# Editing an antibody Fv against a helix-turn-helix protein

The antibody Fv in this study covered a patch of helices and adjoining loops on a helix-turn-helix domain-containing protein from Burkholderiales. That surface included the protein's N-terminus, a glycine-rich turn and a helix bearing small polar side chains and arginines. All structures and outcomes described here were computed, so experiments might tell a different story.

Target sequence: MNPLEAAISAIGGVGKLAEAIGVGQSAVSNWRARGTTPDAAYCVAIERATSGAVSRRDLRPDDWHLIWPELTASTKSEVA

Starting Fv: VH: QVQLVQSGAEVKKPGASVKVSCKASGYTFTKYLMHWVRQAPGQGLEWMGEIDPKDGGTNYNEKFKSRVTMTRDTSTSTVYMELSSLRSEDTAVYYCARASDDDELALWGQGTTVTVSS VL: DIQMTQSPSSLSASVGDRVTITCRASQGIYNVLAWYQQKPGKAPKLLIYSASSLQTGVPSRFSGSGSGTDFTFTISSLQPEDIATYYCQQEKSFPYTFGQGTKLEIK

Predicted starting complex, target first:
């Protein structure tokens, strides 16, 4: 399942998602049409807009752990 | 009322350029993408590219990328499409079309006929 | 580029007939497909978006279905004013592309 398409579907359209995350319609259209990954800040915004239905990890599966290391289990073990 | 009104018909010689305008009214000009689609006589529809009126960013069909320029003027709510190095096969009706909230082409201009002949 | 192939290229049908037009994408496009109607000398008019959603103001006899690569457009009961050429279009990937069109005539 493509996570961007899931987010677009969950919100009810490209324009509605764009409005919900504070970008122009072209930003969302370009992510879709170019197959590019949204920047980290927008991945967080998409996660919030979809109430967690599409997570930042879903949107950036290859590098989320580099961007948000606090989301890994090893960070939690270090604190304990 | 919401509408797109295009400039009038053009007759050009091979090698020339043409610049077609599309004036938007009745809605927030910068909210929606503007696309350009052409149709040669008796033929189907061909997407040429799009412009975001908010920042002027463009995406062009690779077929036209070396010859097409899309611009906009937010003060007049107008987008422009310029096609250079015209050939007879560029004879077509050129449409501007605005994206909807669902990113489909819900609003179309009346079309501008461009005839390229020697 | 994603090629959109419509079938048939043309058809004739009688008023009241059910009409079906298909559109096949050369690659998966999810549901990112629209159907347009174009009458001679006029700009295209959007009928269906997101494969199956009816545009505001479009009569309910028009419908669409499908996802992935295979899509269907249906007129449940053909009316005289439905004489037109119909196009599908994908907006999944640049360049956006249209099918070649289906010319519909009334017998």

Binder residues are marked HC for the heavy chain or LC for the light chain, and are numbered sequentially along each. In the starting model, the heavy chain met target V14 and G15 and a helical face running from Q25 to R34. The light chain lay against target N2, E5 and R32 through R34. Each trial was built on, and compared with, the best design so far, called the parent.

## The heavy-chain loops

In trial 1, HC S100I was computed to give weaker binding, and the edit was dropped. The serine, in CDR-H3, had hydrogen-bonded to target Q25 through its backbone. The variant could not be placed reliably on the target, so its contacts offered no explanation. A branched, nonpolar side chain may have suited the loop poorly.

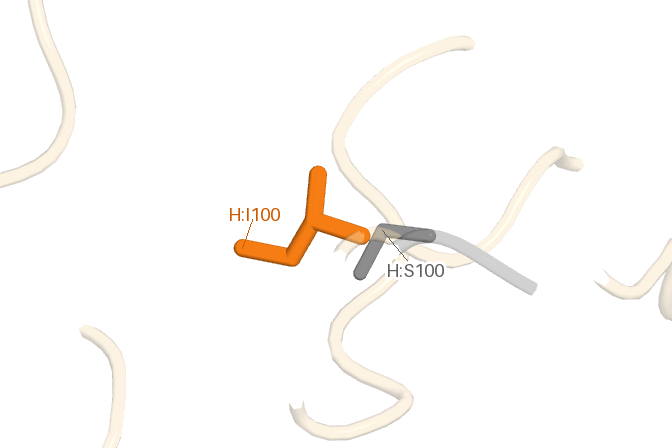
HC S100I is shown with the old side chain in gray and the new in orange; target residues, blue in these close-ups, were too distant to draw here. In every panel, a dashed line is a polar contact in that particular model; a bond that most other predictions lack is treated as absent in the text.

In trial 2, HC K54T was predicted to be roughly neutral for binding, so the parent stayed. The CDR-H2 lysine had only grazed target G24, and threonine made no lasting contact. Elsewhere, HC D102 gained a hydrogen bond to the backbone of target V14, without evident benefit.

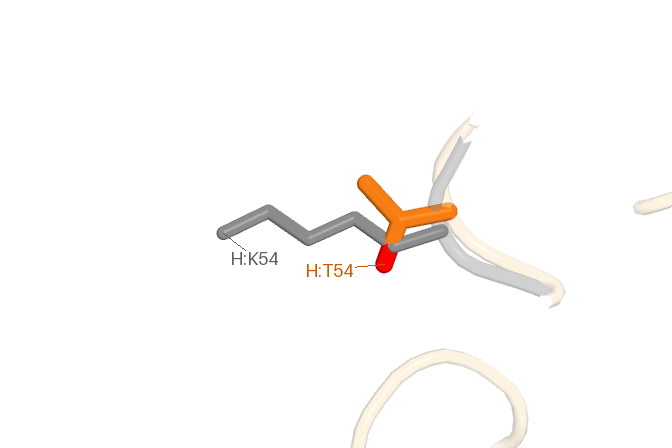
HC K54T is shown with the old binder laid onto the new pose and no target residue near enough to draw.

With HC S100H in trial 3, the modelled interaction was essentially undisturbed, and serine was retained. Histidine preserved the backbone hydrogen bond to target Q25. Since this larger ring was tolerated, size alone seemed unlikely to explain the isoleucine result.

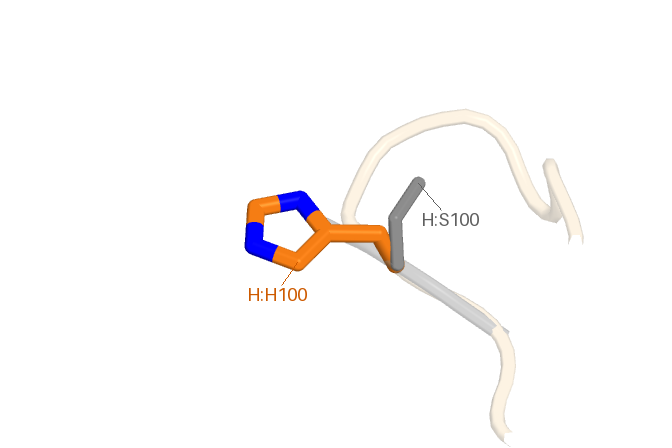
HC S100H is shown with no target residue within drawing range.

In trial 4, HC D102N was predicted to make the Fv a better binder, and the variant became the parent. The CDR-H3 aspartate had brushed target G12 and G13. Asparagine also came near target I8, V14 and R32, though all these contacts were faint. A neutral amide is less costly to remove from water than a carboxylate and can donate hydrogen bonds, which may have suited the exposed backbone of this turn.

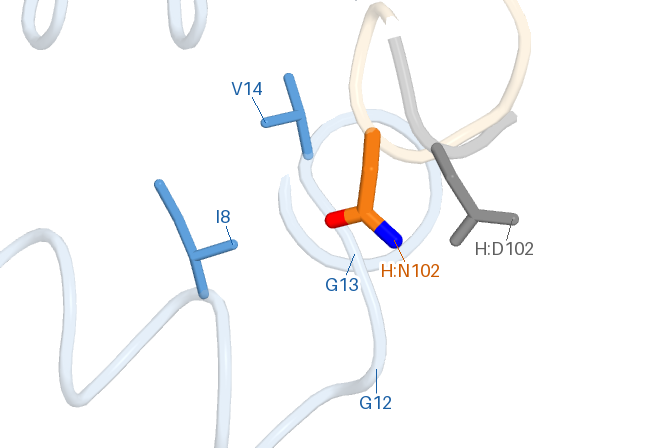
HC D102N is shown beside target I8, G12, G13 and V14.

## The light-chain loops

In trial 5, the LC K92Y + LC S93R variant was predicted to bind more favorably than the parent, and both edits were carried forward. In CDR-L3, the lysine had only skimmed target R32 and A33, and the serine had just reached A33. The new tyrosine rested against target E5 and R32, while the arginine hydrogen-bonded to the backbone of target R32 and leaned on A33.

LC Y30 lost its hydrogen bond to target N2, but the broad ring and the long hydrogen-bond donor plausibly more than compensated. Because the edits came together, neither could be credited alone.

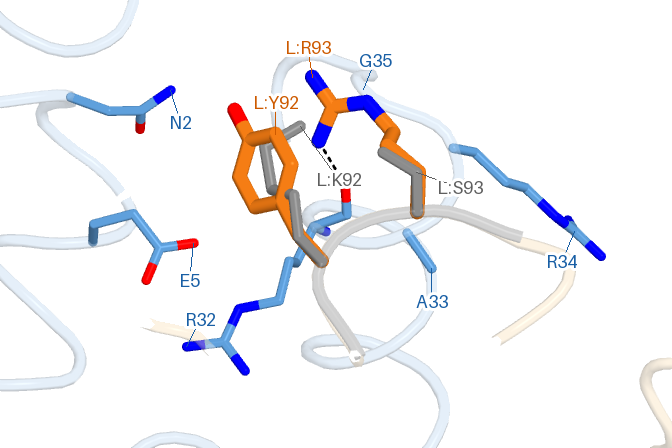
LC K92Y + LC S93R is shown with target N2, E5, R32, A33, R34 and G35.

For LC F94D in trial 6, computed binding was much weaker, and phenylalanine stayed. Its ring, also in CDR-L3, had covered target A33 and R34. Aspartate kept both the packing and the main-chain hydrogen bond with A33, but no longer lay against R34. HC N59 also lost its hydrogen bonds to target N30 and R34, although HC D103 gained a salt bridge with target R32. An acid beside an arginine can look attractive, yet this site appeared to prefer a ring against the arginine's long side chain.

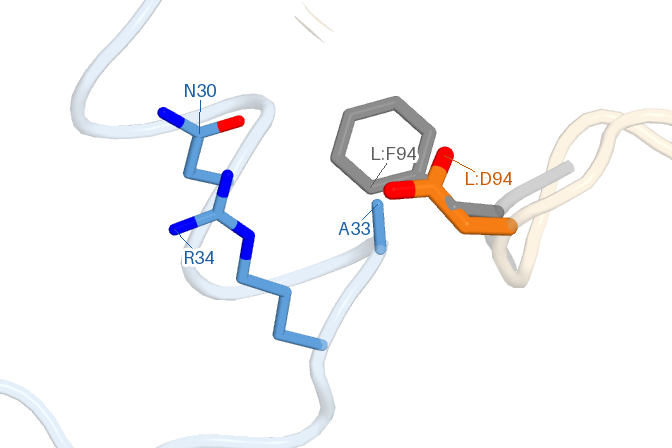
LC F94D is shown with target N30, A33 and R34.

In trial 7, LC Y30D was predicted to be strongly detrimental to binding and was discarded. The CDR-L1 tyrosine had sat against target N2. No dependable arrangement of the complex emerged for the variant, so the idea that a small, charged group could not replace the ring's surface remained an inference.

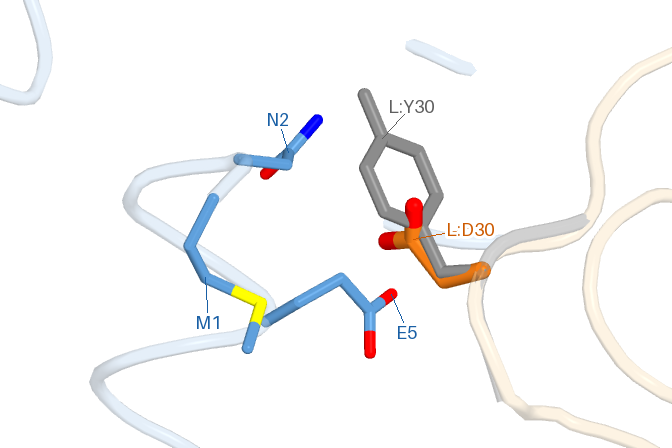
LC Y30D is shown laid onto the earlier design's pose, near target M1, N2 and E5.

LC Y30F, in trial 8, left the computed interaction about as strong as before, and the parent kept its tyrosine. Phenylalanine maintained the contact with target N2 and also lay against E5. Taken with the aspartate result, this suggested that the aromatic ring mattered and the hydroxyl was dispensable.

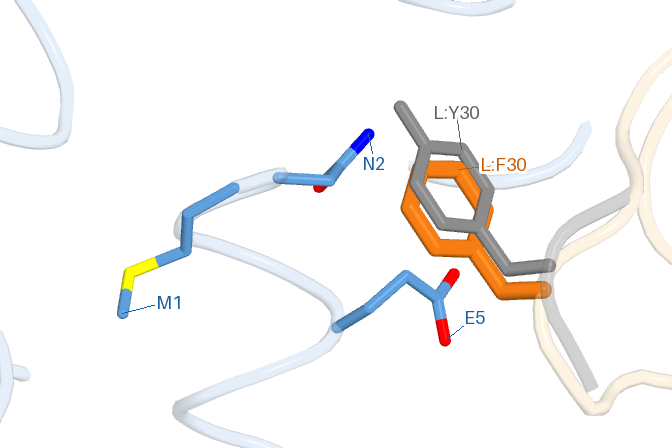
LC Y30F is shown near target M1, N2 and E5.

## The CDR-H3 aspartates and neighboring CDR-L3

In trial 9, HC D103Y was predicted to leave the Fv a poorer binder and was not kept. The aspartate had hydrogen-bonded to target Q25 and S29, whereas tyrosine settled against target R32. The backbone hydrogen bonds from HC S100 to target Q25 and from HC D101 to target G15 disappeared too. A compact hydrogen-bond acceptor here probably helped seat the whole loop.

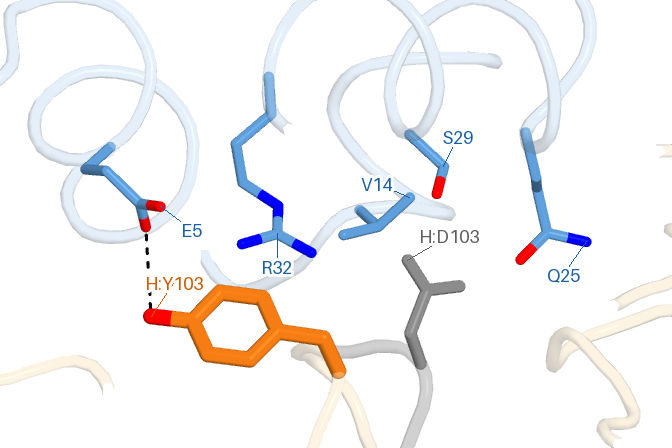
HC D103Y is shown with target E5, V14, Q25, S29 and R32.

In trial 10, the HC D101A + LC Y92N variant was predicted to bind far less favorably than the parent and was set aside. In the parent, HC D101 had made main-chain hydrogen bonds with target V14 and G15 and a salt bridge with target K16. Alanine merely grazed target G12 through V14. LC N92 likewise replaced the tyrosine's packing on target E5 and R32 with faint contacts at R32 and A33.

The heavy chain's other hydrogen bonds shifted as well. HC T30 and HC D52 gained bonds to target Q25, and HC E50 to target S29. Meanwhile, HC D52, HC N59 and HC S100 lost theirs to target S26, R34 and Q25, respectively. Either edit could have driven this rearrangement.

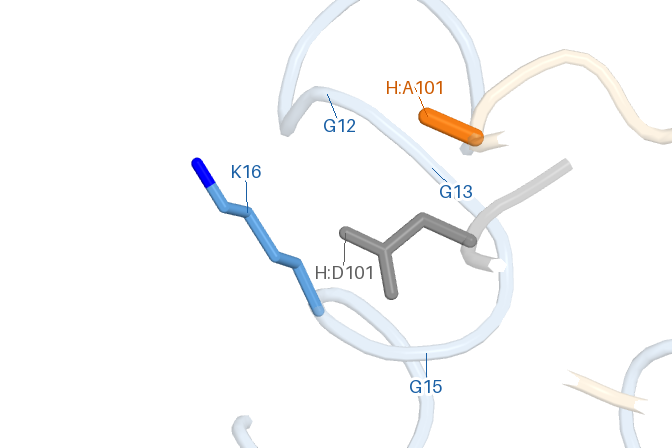
HC D101A is shown with target G12, G13, G15 and K16.

For HC D101T + LC Y92K in trial 11, computed binding was much weaker, and the parent stood. Threonine kept the main-chain bond with target G15 and made a backbone bond to Q25, but lost the V14 bond and the K16 salt bridge. The restored light-chain lysine made only glancing contact with target E5, R32 and A33. This trial and the previous one each removed both a charge pair and aromatic packing, so the separate costs stayed unresolved.

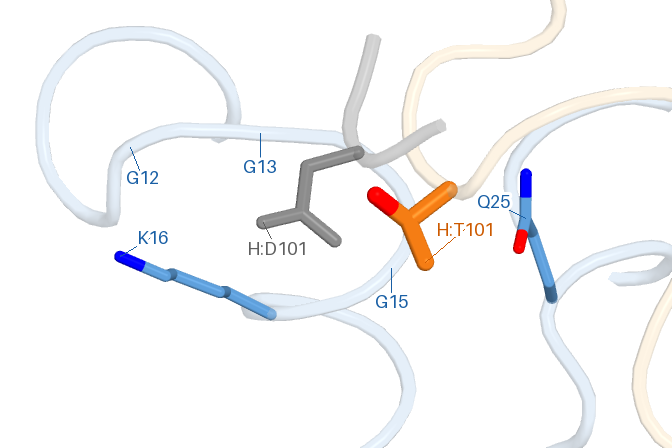
HC D101T is shown with target G12, G13, G15, K16 and Q25.

## Across CDR-H2 and CDR-H3

In trial 12, HC N59L was predicted to be detrimental to binding, so asparagine remained. Its amide, in CDR-H2, had hydrogen-bonded to target N30 and R34. Leucine, similar in size but nonpolar, hardly engaged either. A new salt bridge between HC D103 and target R32 apparently did not make up the difference.

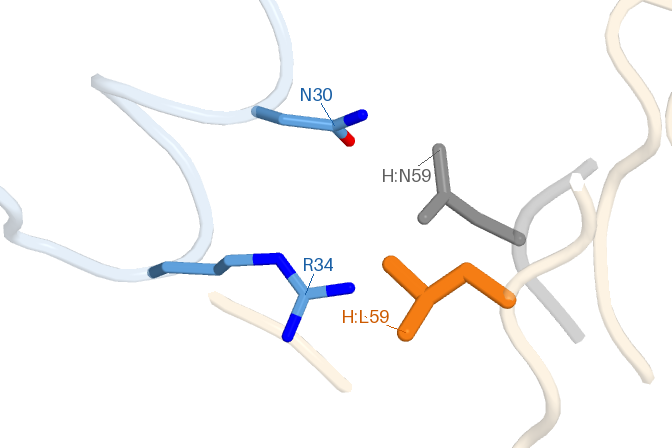
HC N59L is shown beside target N30 and R34.

HC S100M undermined the modelled interaction in trial 13 and was dropped. The backbone hydrogen bond to target Q25 survived, so the contacts did not explain the loss. With isoleucine also unfavorable and histidine tolerated on an earlier parent, the position may have preferred polar side chains.

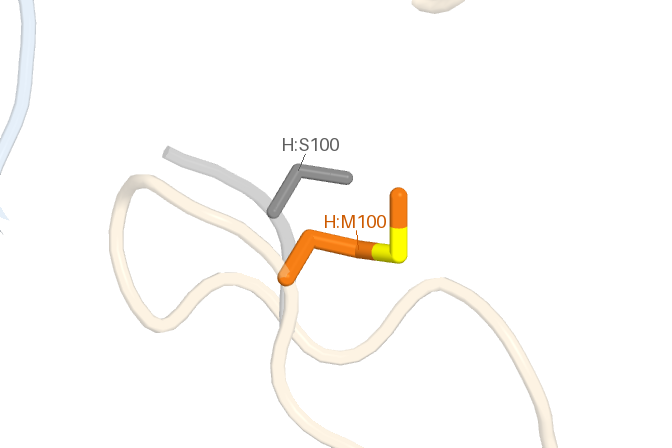
HC S100M is shown with no target residue close enough to draw.

In trial 14, HC K54E was predicted to yield a better binder, and the variant became the parent. Neither lysine nor glutamate held a steady contact with the target, leaving no direct explanation. Longer-range attraction to basic target residues such as K16 and R34 was one possibility. Threonine's earlier neutral result hinted that removing the positive charge was not enough by itself.

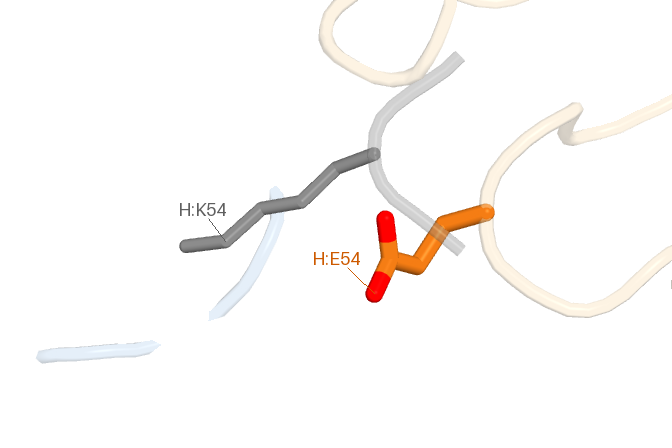
HC K54E is shown with no target residue in drawing range.

In trial 15, the HC N102F variant was computed to bind less favorably than the parent and was not adopted. In this parent, the asparagine had hydrogen-bonded to the backbone of target V14. Phenylalanine instead lay over target G12 and G13, while HC D101 gained a main-chain bond with V14. The turn seemed to favor a neutral polar partner over either a carboxylate or a nonpolar ring at this position.

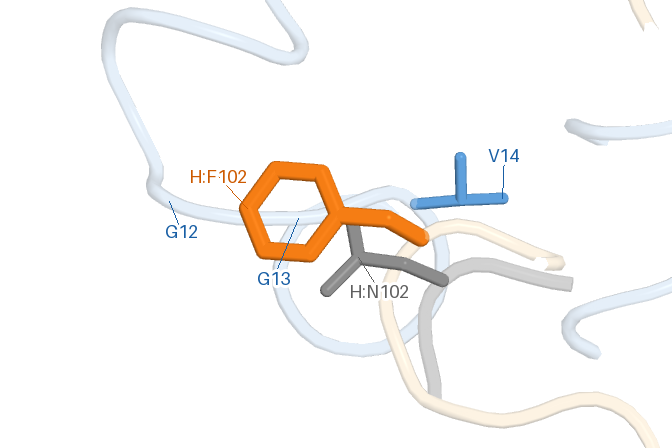
HC N102F is shown with target G12, G13 and V14.

## The whole interface

The best design was the one from trial 14, carrying HC K54E + HC D102N + LC K92Y + LC S93R. It was predicted to bind far better than the starting Fv, and its interface was modelled with confidence.

Final Fv: VH: QVQLVQSGAEVKKPGASVKVSCKASGYTFTKYLMHWVRQAPGQGLEWMGEIDPEDGGTNYNEKFKSRVTMTRDTSTSTVYMELSSLRSEDTAVYYCARASDNDELALWGQGTTVTVSS VL: DIQMTQSPSSLSASVGDRVTITCRASQGIYNVLAWYQQKPGKAPKLLIYSASSLQTGVPSRFSGSGSGTDFTFTISSLQPEDIATYYCQQEYRFPYTFGQGTKLEIK

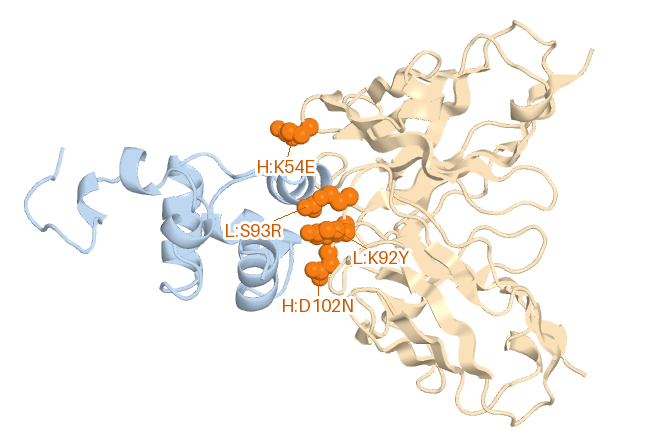
The final complex is shown with the target in pale blue, the binder in pale orange and the side chains that differ from the start as orange spheres.

On the heavy chain, the predictions favored compact polar residues: HC N59 for target N30 and R34, HC N102 for the backbone of target V14, and HC D103 for target Q25 and S29. They also favored serine at HC 100, with histidine tolerated, and glutamate at the outlying HC 54. HC L33 and HC D52 met target S26 but were never varied.

On the light chain, the predictions favored aromatic rings, with tyrosine or phenylalanine at LC 30 against target N2 and E5, and LC F94 over target A33 and R34. LC Y92 and LC R93 were favored as a pair, in the final model reaching target N2 and E5 and the backbone of R32. Keeping HC D101 together with LC Y92 was also supported, though only by combined edits.

The changes to avoid, by these predictions, were aspartate in place of the rings at LC 30 and LC 94, and nonpolar or large aromatic side chains at HC 59, HC 100, HC 102 and HC 103.